User: The target is an HTH marR-type domain-containing protein, with this sequence: MMANTTQIALAAWESLLRAQATIAREFEYTGDWGDVLPREYAVLHALSDADDGRRITELMEDALLTQAGVSRLVARLETRGYVERRDDPDDARACRVALTARGRETYRSLGRAHARQVREVMTRALDPQAMETLRELTEALIAASPRPDPRPDPRPSHARSQRRRPT

The starting design is an 81-residue minibinder: MTEKEKLKALIEEAAKKLVDELAEEGANLNLYQAYDRLMATYLGIEDEDKLYEVRDVLELDSLDDLKDEVAEVIREAKNAR

Co-folded model of the target and the binder:
Amino acid sequence: MMANTTQIALAAWESLLRAQATIAREFEYTGDWGDVLPREYAVLHALSDADDGRRITELMEDALLTQAGVSRLVARLETRGYVERRDDPDDARACRVALTARGRETYRSLGRAHARQVREVMTRALDPQAMETLRELTEALIAASPRPDPRPDPRPSHARSQRRRPT
Amino acid sequence: MTEKEKLKALIEEAAKKLVDELAEEGANLNLYQAYDRLMATYLGIEDEDKLYEVRDVLELDSLDDLKDEVAEVIREAKNAR
């Protein structure tokens, strides 16, 4: 029997969504984040391999956050001395956000704890081959998705922000 | 005061009370655990519809932004001790 392809796709999608939400909640609520919020850590991580920093719009692409949400996270990190803004050498009207020395040290410390947590959670349910298959399947979904036009919209927000429906 | 200002003041007062109680208990909650306790126990907000209302009053875009905004208030209360 071939189950309806739509039913199979919906079940797989819902399972992926529930797994991500469940696991992310466990990381956030059982992790040792010190004085850094989990979403702030995500910004530190996105900056960790960019010595010259990144524009906020680039961070939004990596974090799948609205520009407003990423801007708030960056502002908090800047106030606490974890990141700094720098002039963009290629565009005088733009700035880049980069880790400070304190930010990089904090990222390394939190990253070691987080990596241990990820290992524990993932190996509780999956052996190494299953984890590798999971990575391949999820990367295939990402690779098949169309990419948005990279040119800036004159209004600096996503054209289709999630709209709340009454109920 | 605006509705937003009233709500922020209520959250700030609840955060001070929460932080004092955690210190007395010797409890070591991370900021998201503290957020959950603040909302449920100190503000009586457990219903998802109520969370969206709070988000809207605070003029925030998502429940994640709400959580982080309130967690920041808790973090500030901890640092002010």

Where do they meet?

Reply: The binder's helix 2 and the loop before it sit against the target's Glu28, Tyr29 and Leu37. Its helix 4 faces the target's Asp35, Leu37, Arg39, Glu40, Arg76 and Arg80. All structures and effects on binding here come from computation, not experiment.

User: What does K78R do in the first round?

Reply: It gives a predicted gain and becomes the running best. On binder helix 4, Lys78 has no steady target contact, whereas Arg78 forms a salt bridge with the target's Asp35. The binder's Asn79 also gains a hydrogen bond to Asp35. Arginine's longer reach and broad charged tip probably suit this acidic loop residue.

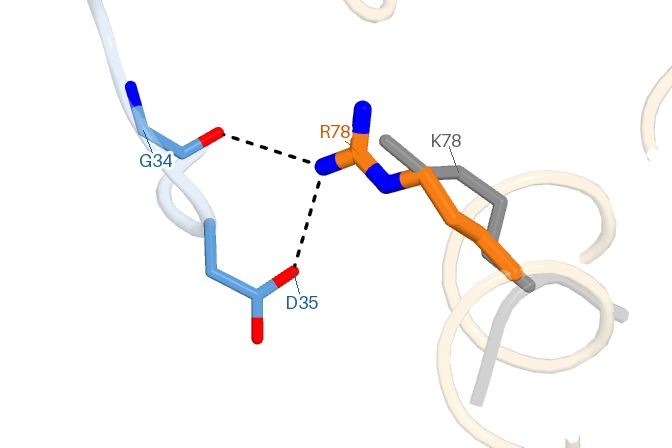
K78R near the target's Gly34 and Asp35, with the old side chain gray, the new one orange and target residues blue. The close-ups each come from a single predicted structure, whose polar contacts are dashed; some don't hold up in repeat predictions, and the text doesn't count them.

User: What about Q33L+D65I+R75V?

Reply: The predicted loss is large, and no reliable pose emerges. In the running best, Gln33 hydrogen-bonds to the backbone of target Tyr29, and Asp65 pairs with target Arg39. The binder's Arg75 bonds to the target's Asp35 backbone, pairs with Glu40 and rests against Leu37 and Arg80. Hydrocarbon side chains cannot supply those polar links, though no single swap can be blamed.

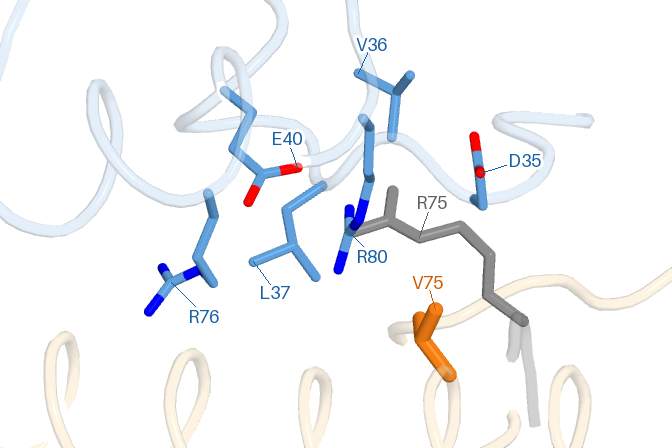
R75V near the target's Asp35, Leu37, Glu40 and Arg80.

User: And D36V+D68L+R75Q?

Reply: Predicted binding is sharply reduced, with the binder's placement uncertain. Its Asp36 ordinarily hydrogen-bonds to target Tyr29, while its Asp68 lies against target Leu37 and pairs with Arg39. All three swaps remove a charge, so lost polar pairings are a plausible cause.

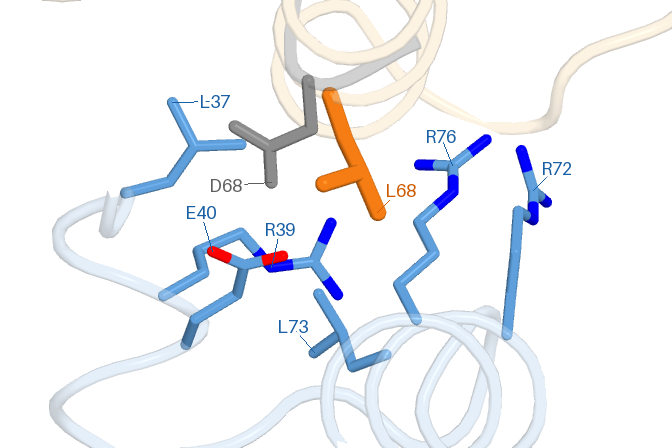
D68L near the target's Leu37, Arg39 and Arg76.

User: How does A40K+V54A+E72D fare?

Reply: Predicted binding is improved, and all three swaps join K78R in the running best. On binder helix 4, Glu72 sits near the target's like-charged Glu40, whereas the shorter Asp72 meets target Arg76 in a salt bridge. The binder's Glu76 also gains one with target Arg80. Binder positions 40 and 54, on helices 2 and 3, make no steady target contact before or after. E72D is thus the likeliest contributor, but it is not tested alone.

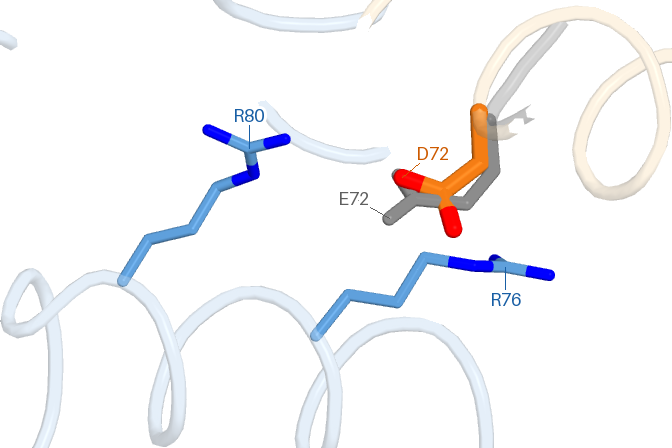
E72D near the target's Arg76 and Arg80.

User: What happens with L31Y+K67R+R75V?

Reply: There is a large predicted loss. The binder's Tyr31 extends the old leucine's contact with target Leu37 to Gly34 and Asp35, and its Arg67 turns a glancing contact with target Glu28 into a salt bridge. But Val75 keeps only the contact with target Arg80, and the binder's Arg78 and Asn79 lose their bonds to the Gly34–Asp35 loop. The binder's Asp72 also ends up near target Glu40. These costs apparently outweigh the new contacts.

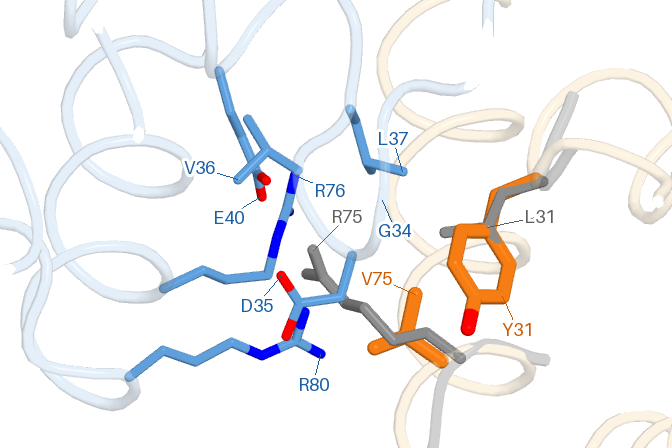
R75V and L31Y near the target's Gly34, Asp35, Leu37 and Arg80.

User: What about Y32S+D65K+R75I?

Reply: Predicted binding falls steeply, without a trustworthy pose. Serine is much smaller than the binder's Tyr32, which rests on the target's Glu28, Tyr29 and Pro38. D65K reverses a charge that pairs with target Arg39 and Arg72, and isoleucine cannot make the polar bonds of the binder's Arg75. Any of these could contribute.

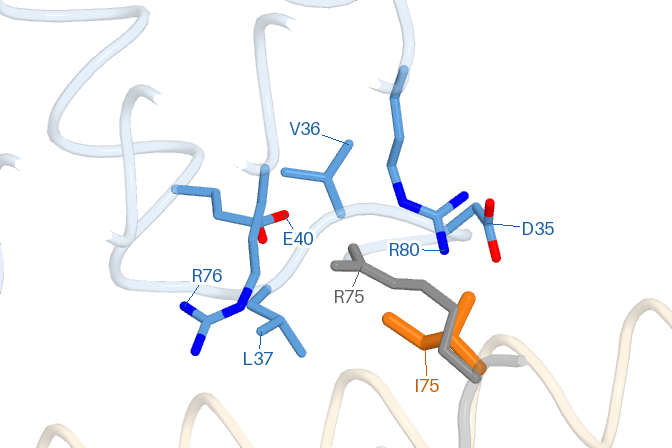
R75I, laid onto the earlier design's pose, near the target's Asp35, Leu37 and Glu40.

User: And D64E+E69L+R75Y?

Reply: The result is a large predicted loss. The binder's Glu64 keeps its backbone hydrogen bond to target Arg39 but approaches the like-charged Glu28. Leu69 gives up the salt bridge to target Arg76. Tyr75 touches target Asp35 and Arg80 without arginine's hydrogen bond or salt bridge, and the binder's Arg78 and Asn79 lose hydrogen bonds too. Bulk seems a poor substitute for charge pairing here.

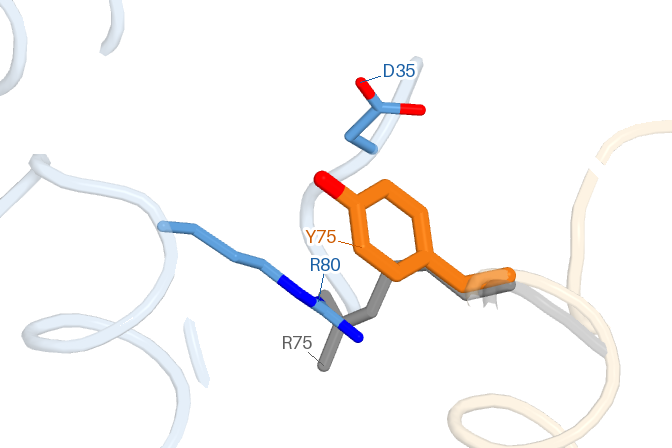
R75Y near the target's Asp35 and Arg80, with the old binder laid onto the new pose.

User: What comes of L31I+Y32D+D72Y?

Reply: Predicted binding is greatly reduced, and the pose is uncertain. L31I reshapes the side chain touching target Leu37, Y32D replaces a ring beside target Glu28 with a like charge, and D72Y removes an acid paired with target Arg76. Their effects cannot be separated.

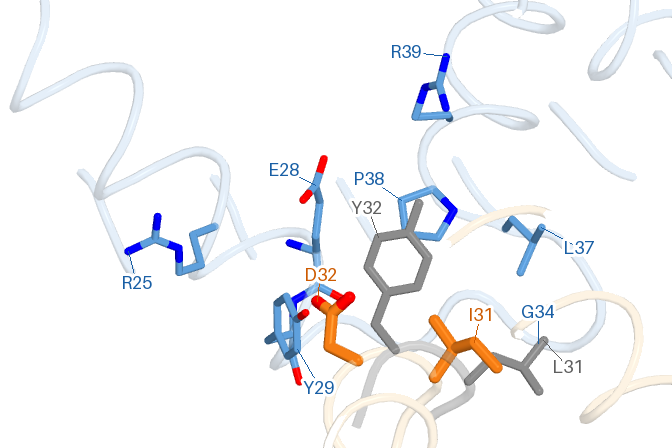
Y32D and L31I, laid onto the earlier design's pose, near the target's Glu28, Tyr29, Leu37 and Pro38.

User: How about N30Q+K67L+E69K?

Reply: It brings a heavy predicted loss and no dependable pose. The binder's loop residue Asn30 hydrogen-bonds to the target backbone at Glu28, Tyr29 and Gly31, a fit that the longer glutamine may miss. E69K puts a positive charge where an acid pairs with target Arg76. The binder's Lys67 only grazes target Glu28 and Tyr29, so it has less to give up.

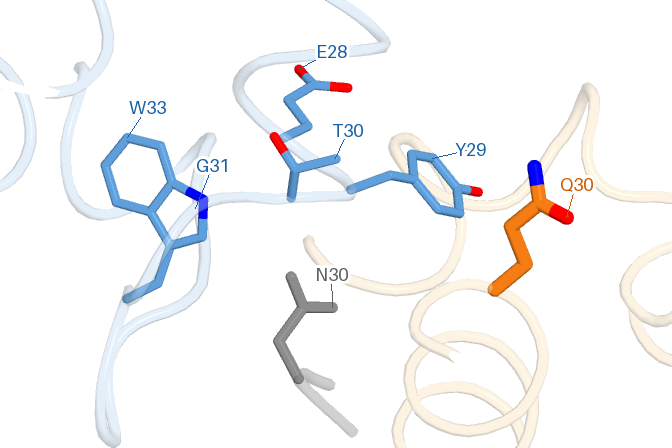
N30Q, laid onto the earlier design's pose, near the target's Glu28, Tyr29 and Gly31.

User: What does N30T+A71I+R75Y do?

Reply: Predicted binding drops sharply, leaving the placement unresolved. Threonine lacks the amide of the binder's Asn30, isoleucine may crowd the spot where its Ala71 meets target Leu37, and tyrosine lacks its Arg75's charge. Without a pose, these remain inferences.

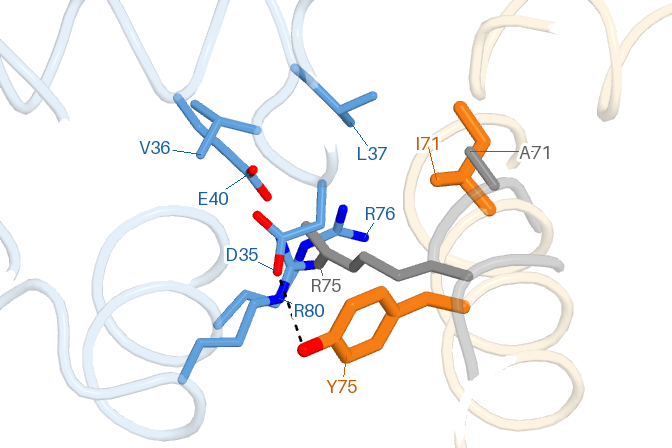
R75Y and A71I near the target's Asp35, Leu37 and Glu40.

User: And N30D alone?

Reply: Predicted binding is reduced. The binder's Asp30 merely brushes the target's Tyr29, Thr30 and Gly31, and asparagine's hydrogen bonds to the backbone are gone. The two side chains are similar in size, but only asparagine's can donate hydrogen bonds to backbone carbonyls, which probably explains the difference.

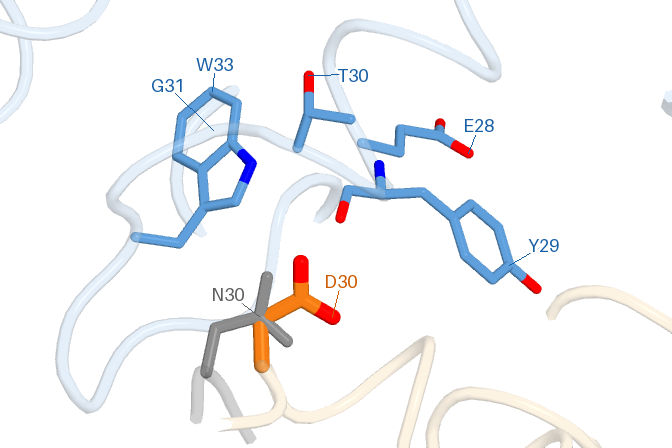
N30D near the target's Glu28, Tyr29, Thr30 and Gly31.

User: What about D68R+E69M+R75I?

Reply: A large predicted loss follows, with no credible pose. The swaps remove the binder's charged partners for the target's Arg39, Arg76 and Glu40, respectively. Its new Arg68 might also repel target Arg39.

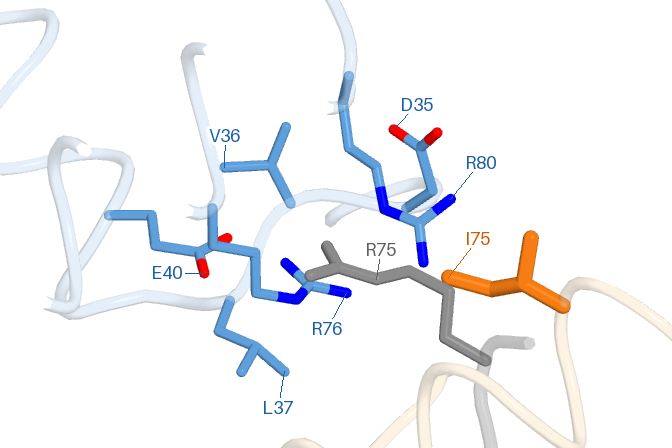
R75I near the target's Asp35, Leu37, Glu40 and Arg76.

User: What does D64S do?

Reply: Predicted binding is essentially unchanged, and the swap is not carried forward. Like aspartate, Ser64 on binder helix 4 lies against target Arg39 and hydrogen-bonds to it. That bond uses the binder's backbone, which probably makes the side chain's charge dispensable.

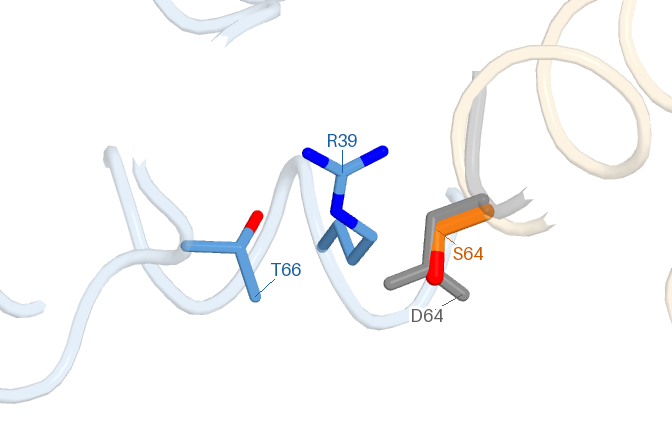
D64S near the target's Arg39 and Thr66.

User: And Y32W+D36N+D61E?

Reply: Predicted binding is much reduced. The binder's Trp32 keeps contact with target Glu28 and Pro38 but loses Tyr29, which Asn36 now only skims, without the old hydrogen bond. In a binder loop, Glu61 touches target Ala68 instead of pairing with Arg72. The binder's Ala71 also leaves target Leu37, and its Arg78 leaves Gly34 and Asp35. Together, these conservative swaps seem to disturb the fit widely.

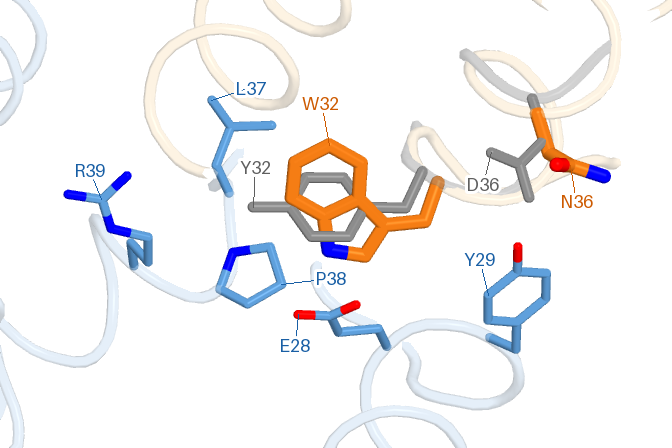
Y32W and D36N near the target's Glu28, Tyr29 and Pro38.

User: How does L60E fare?

Reply: It gives a predicted loss. The binder's loop residue Leu60 rests against target Arg72, and Glu60 forms a salt bridge there instead. Binder Glu69 also pairs with Arg72, and binder Leu31 reaches target Asp35. However, the binder's Asp36, Ala71 and Glu76 lose their contacts with the target's Tyr29, Leu37 and Arg80, respectively. The added pairing may come at the expense of the overall fit.

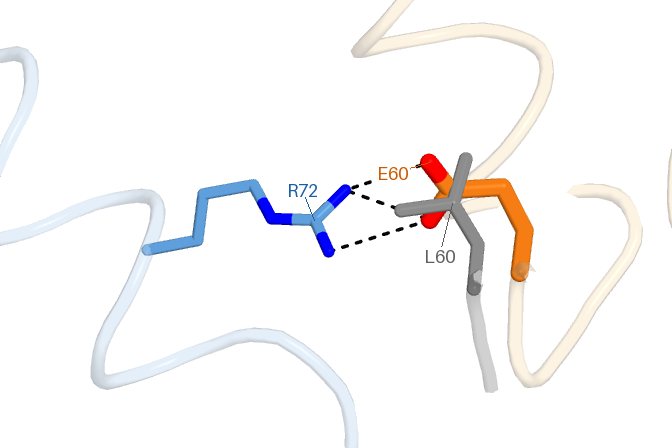
L60E near the target's Arg72.

User: What about Y32F?

Reply: Predicted binding is reduced. The binder's Phe32 touches the same target residues as tyrosine: Glu28, Tyr29 and Pro38. Farther away, its Arg78 loses a hydrogen bond to the backbone of target Gly34. The local contacts do not explain why the hydroxyl matters.

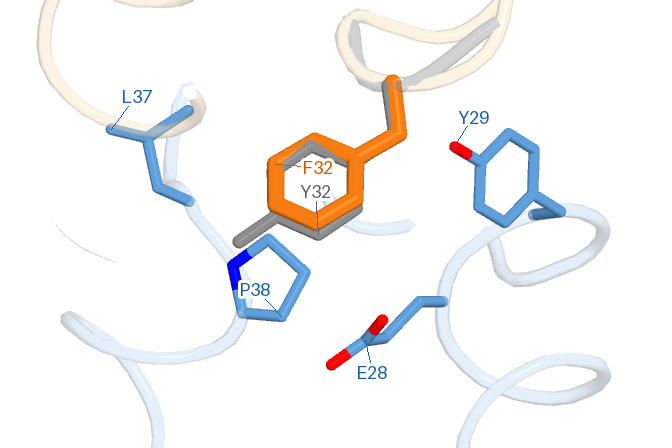
Y32F near the target's Glu28, Tyr29 and Pro38, with the old binder laid onto the new pose.

User: And Q33D?

Reply: The outcome is a predicted loss. Asp33 on binder helix 2 still lies against target Tyr29, but glutamine's hydrogen bond to that residue's backbone disappears. Aspartate is shorter and has no side-chain donor, either of which could account for this.

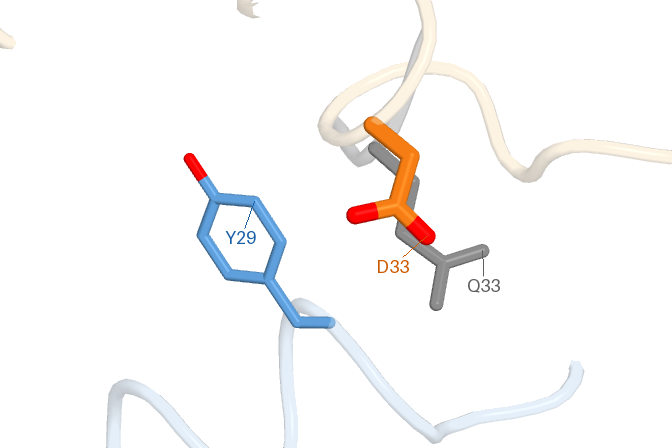
Q33D near the target's Tyr29.

User: Which design is best overall?

Reply: The one carrying A40K+V54A+E72D+K78R, with a confidently modelled interface and a large predicted gain over the start: MTEKEKLKALIEEAAKKLVDELAEEGANLNLYQAYDRLMKTYLGIEDEDKLYEARDVLELDSLDDLKDEVADVIREARNAR

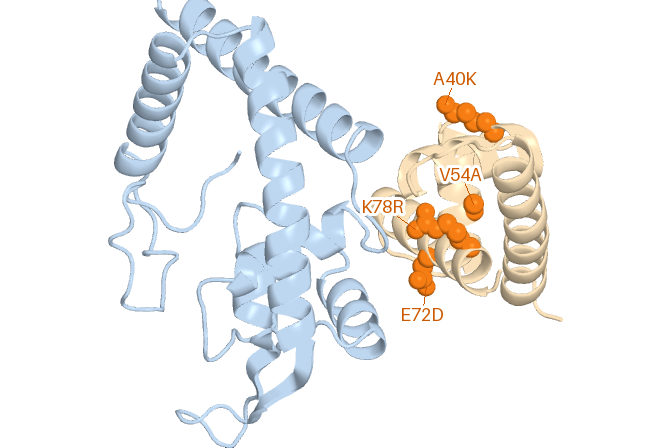
The final complex, with the target pale blue, the binder pale orange and side chains that differ from the start as orange spheres.

User: What does this target want from a binder?

Reply: Around the target's Glu28 and Tyr29, the predictions favor amides at binder positions 30 and 33 that bond to the target backbone, with tyrosine at 32. Single swaps support each choice. The binder's Asp36 adds a hydrogen bond to Tyr29, while its Leu31 and Ala71 rest against target Leu37.

Along helix 4, they favor matched charges. The binder's Asp61, just before the helix, and its Asp65, Asp68, Glu69, Asp72 and Glu76 meet the target's Arg39, Arg72, Arg76 and Arg80. Binder Arg75 and Arg78, helped by Asn79, engage the target's Gly34–Asp35 loop, and Arg75 also pairs with Glu40. Every variant replacing Arg75 shows a large predicted loss, although each carries other swaps. Binder position 64 tolerates serine.

The predictions argue against acids at binder positions 30, 33 and 60, and against combinations that strip or reverse paired charges. A new salt bridge is not enough if established contacts give way elsewhere.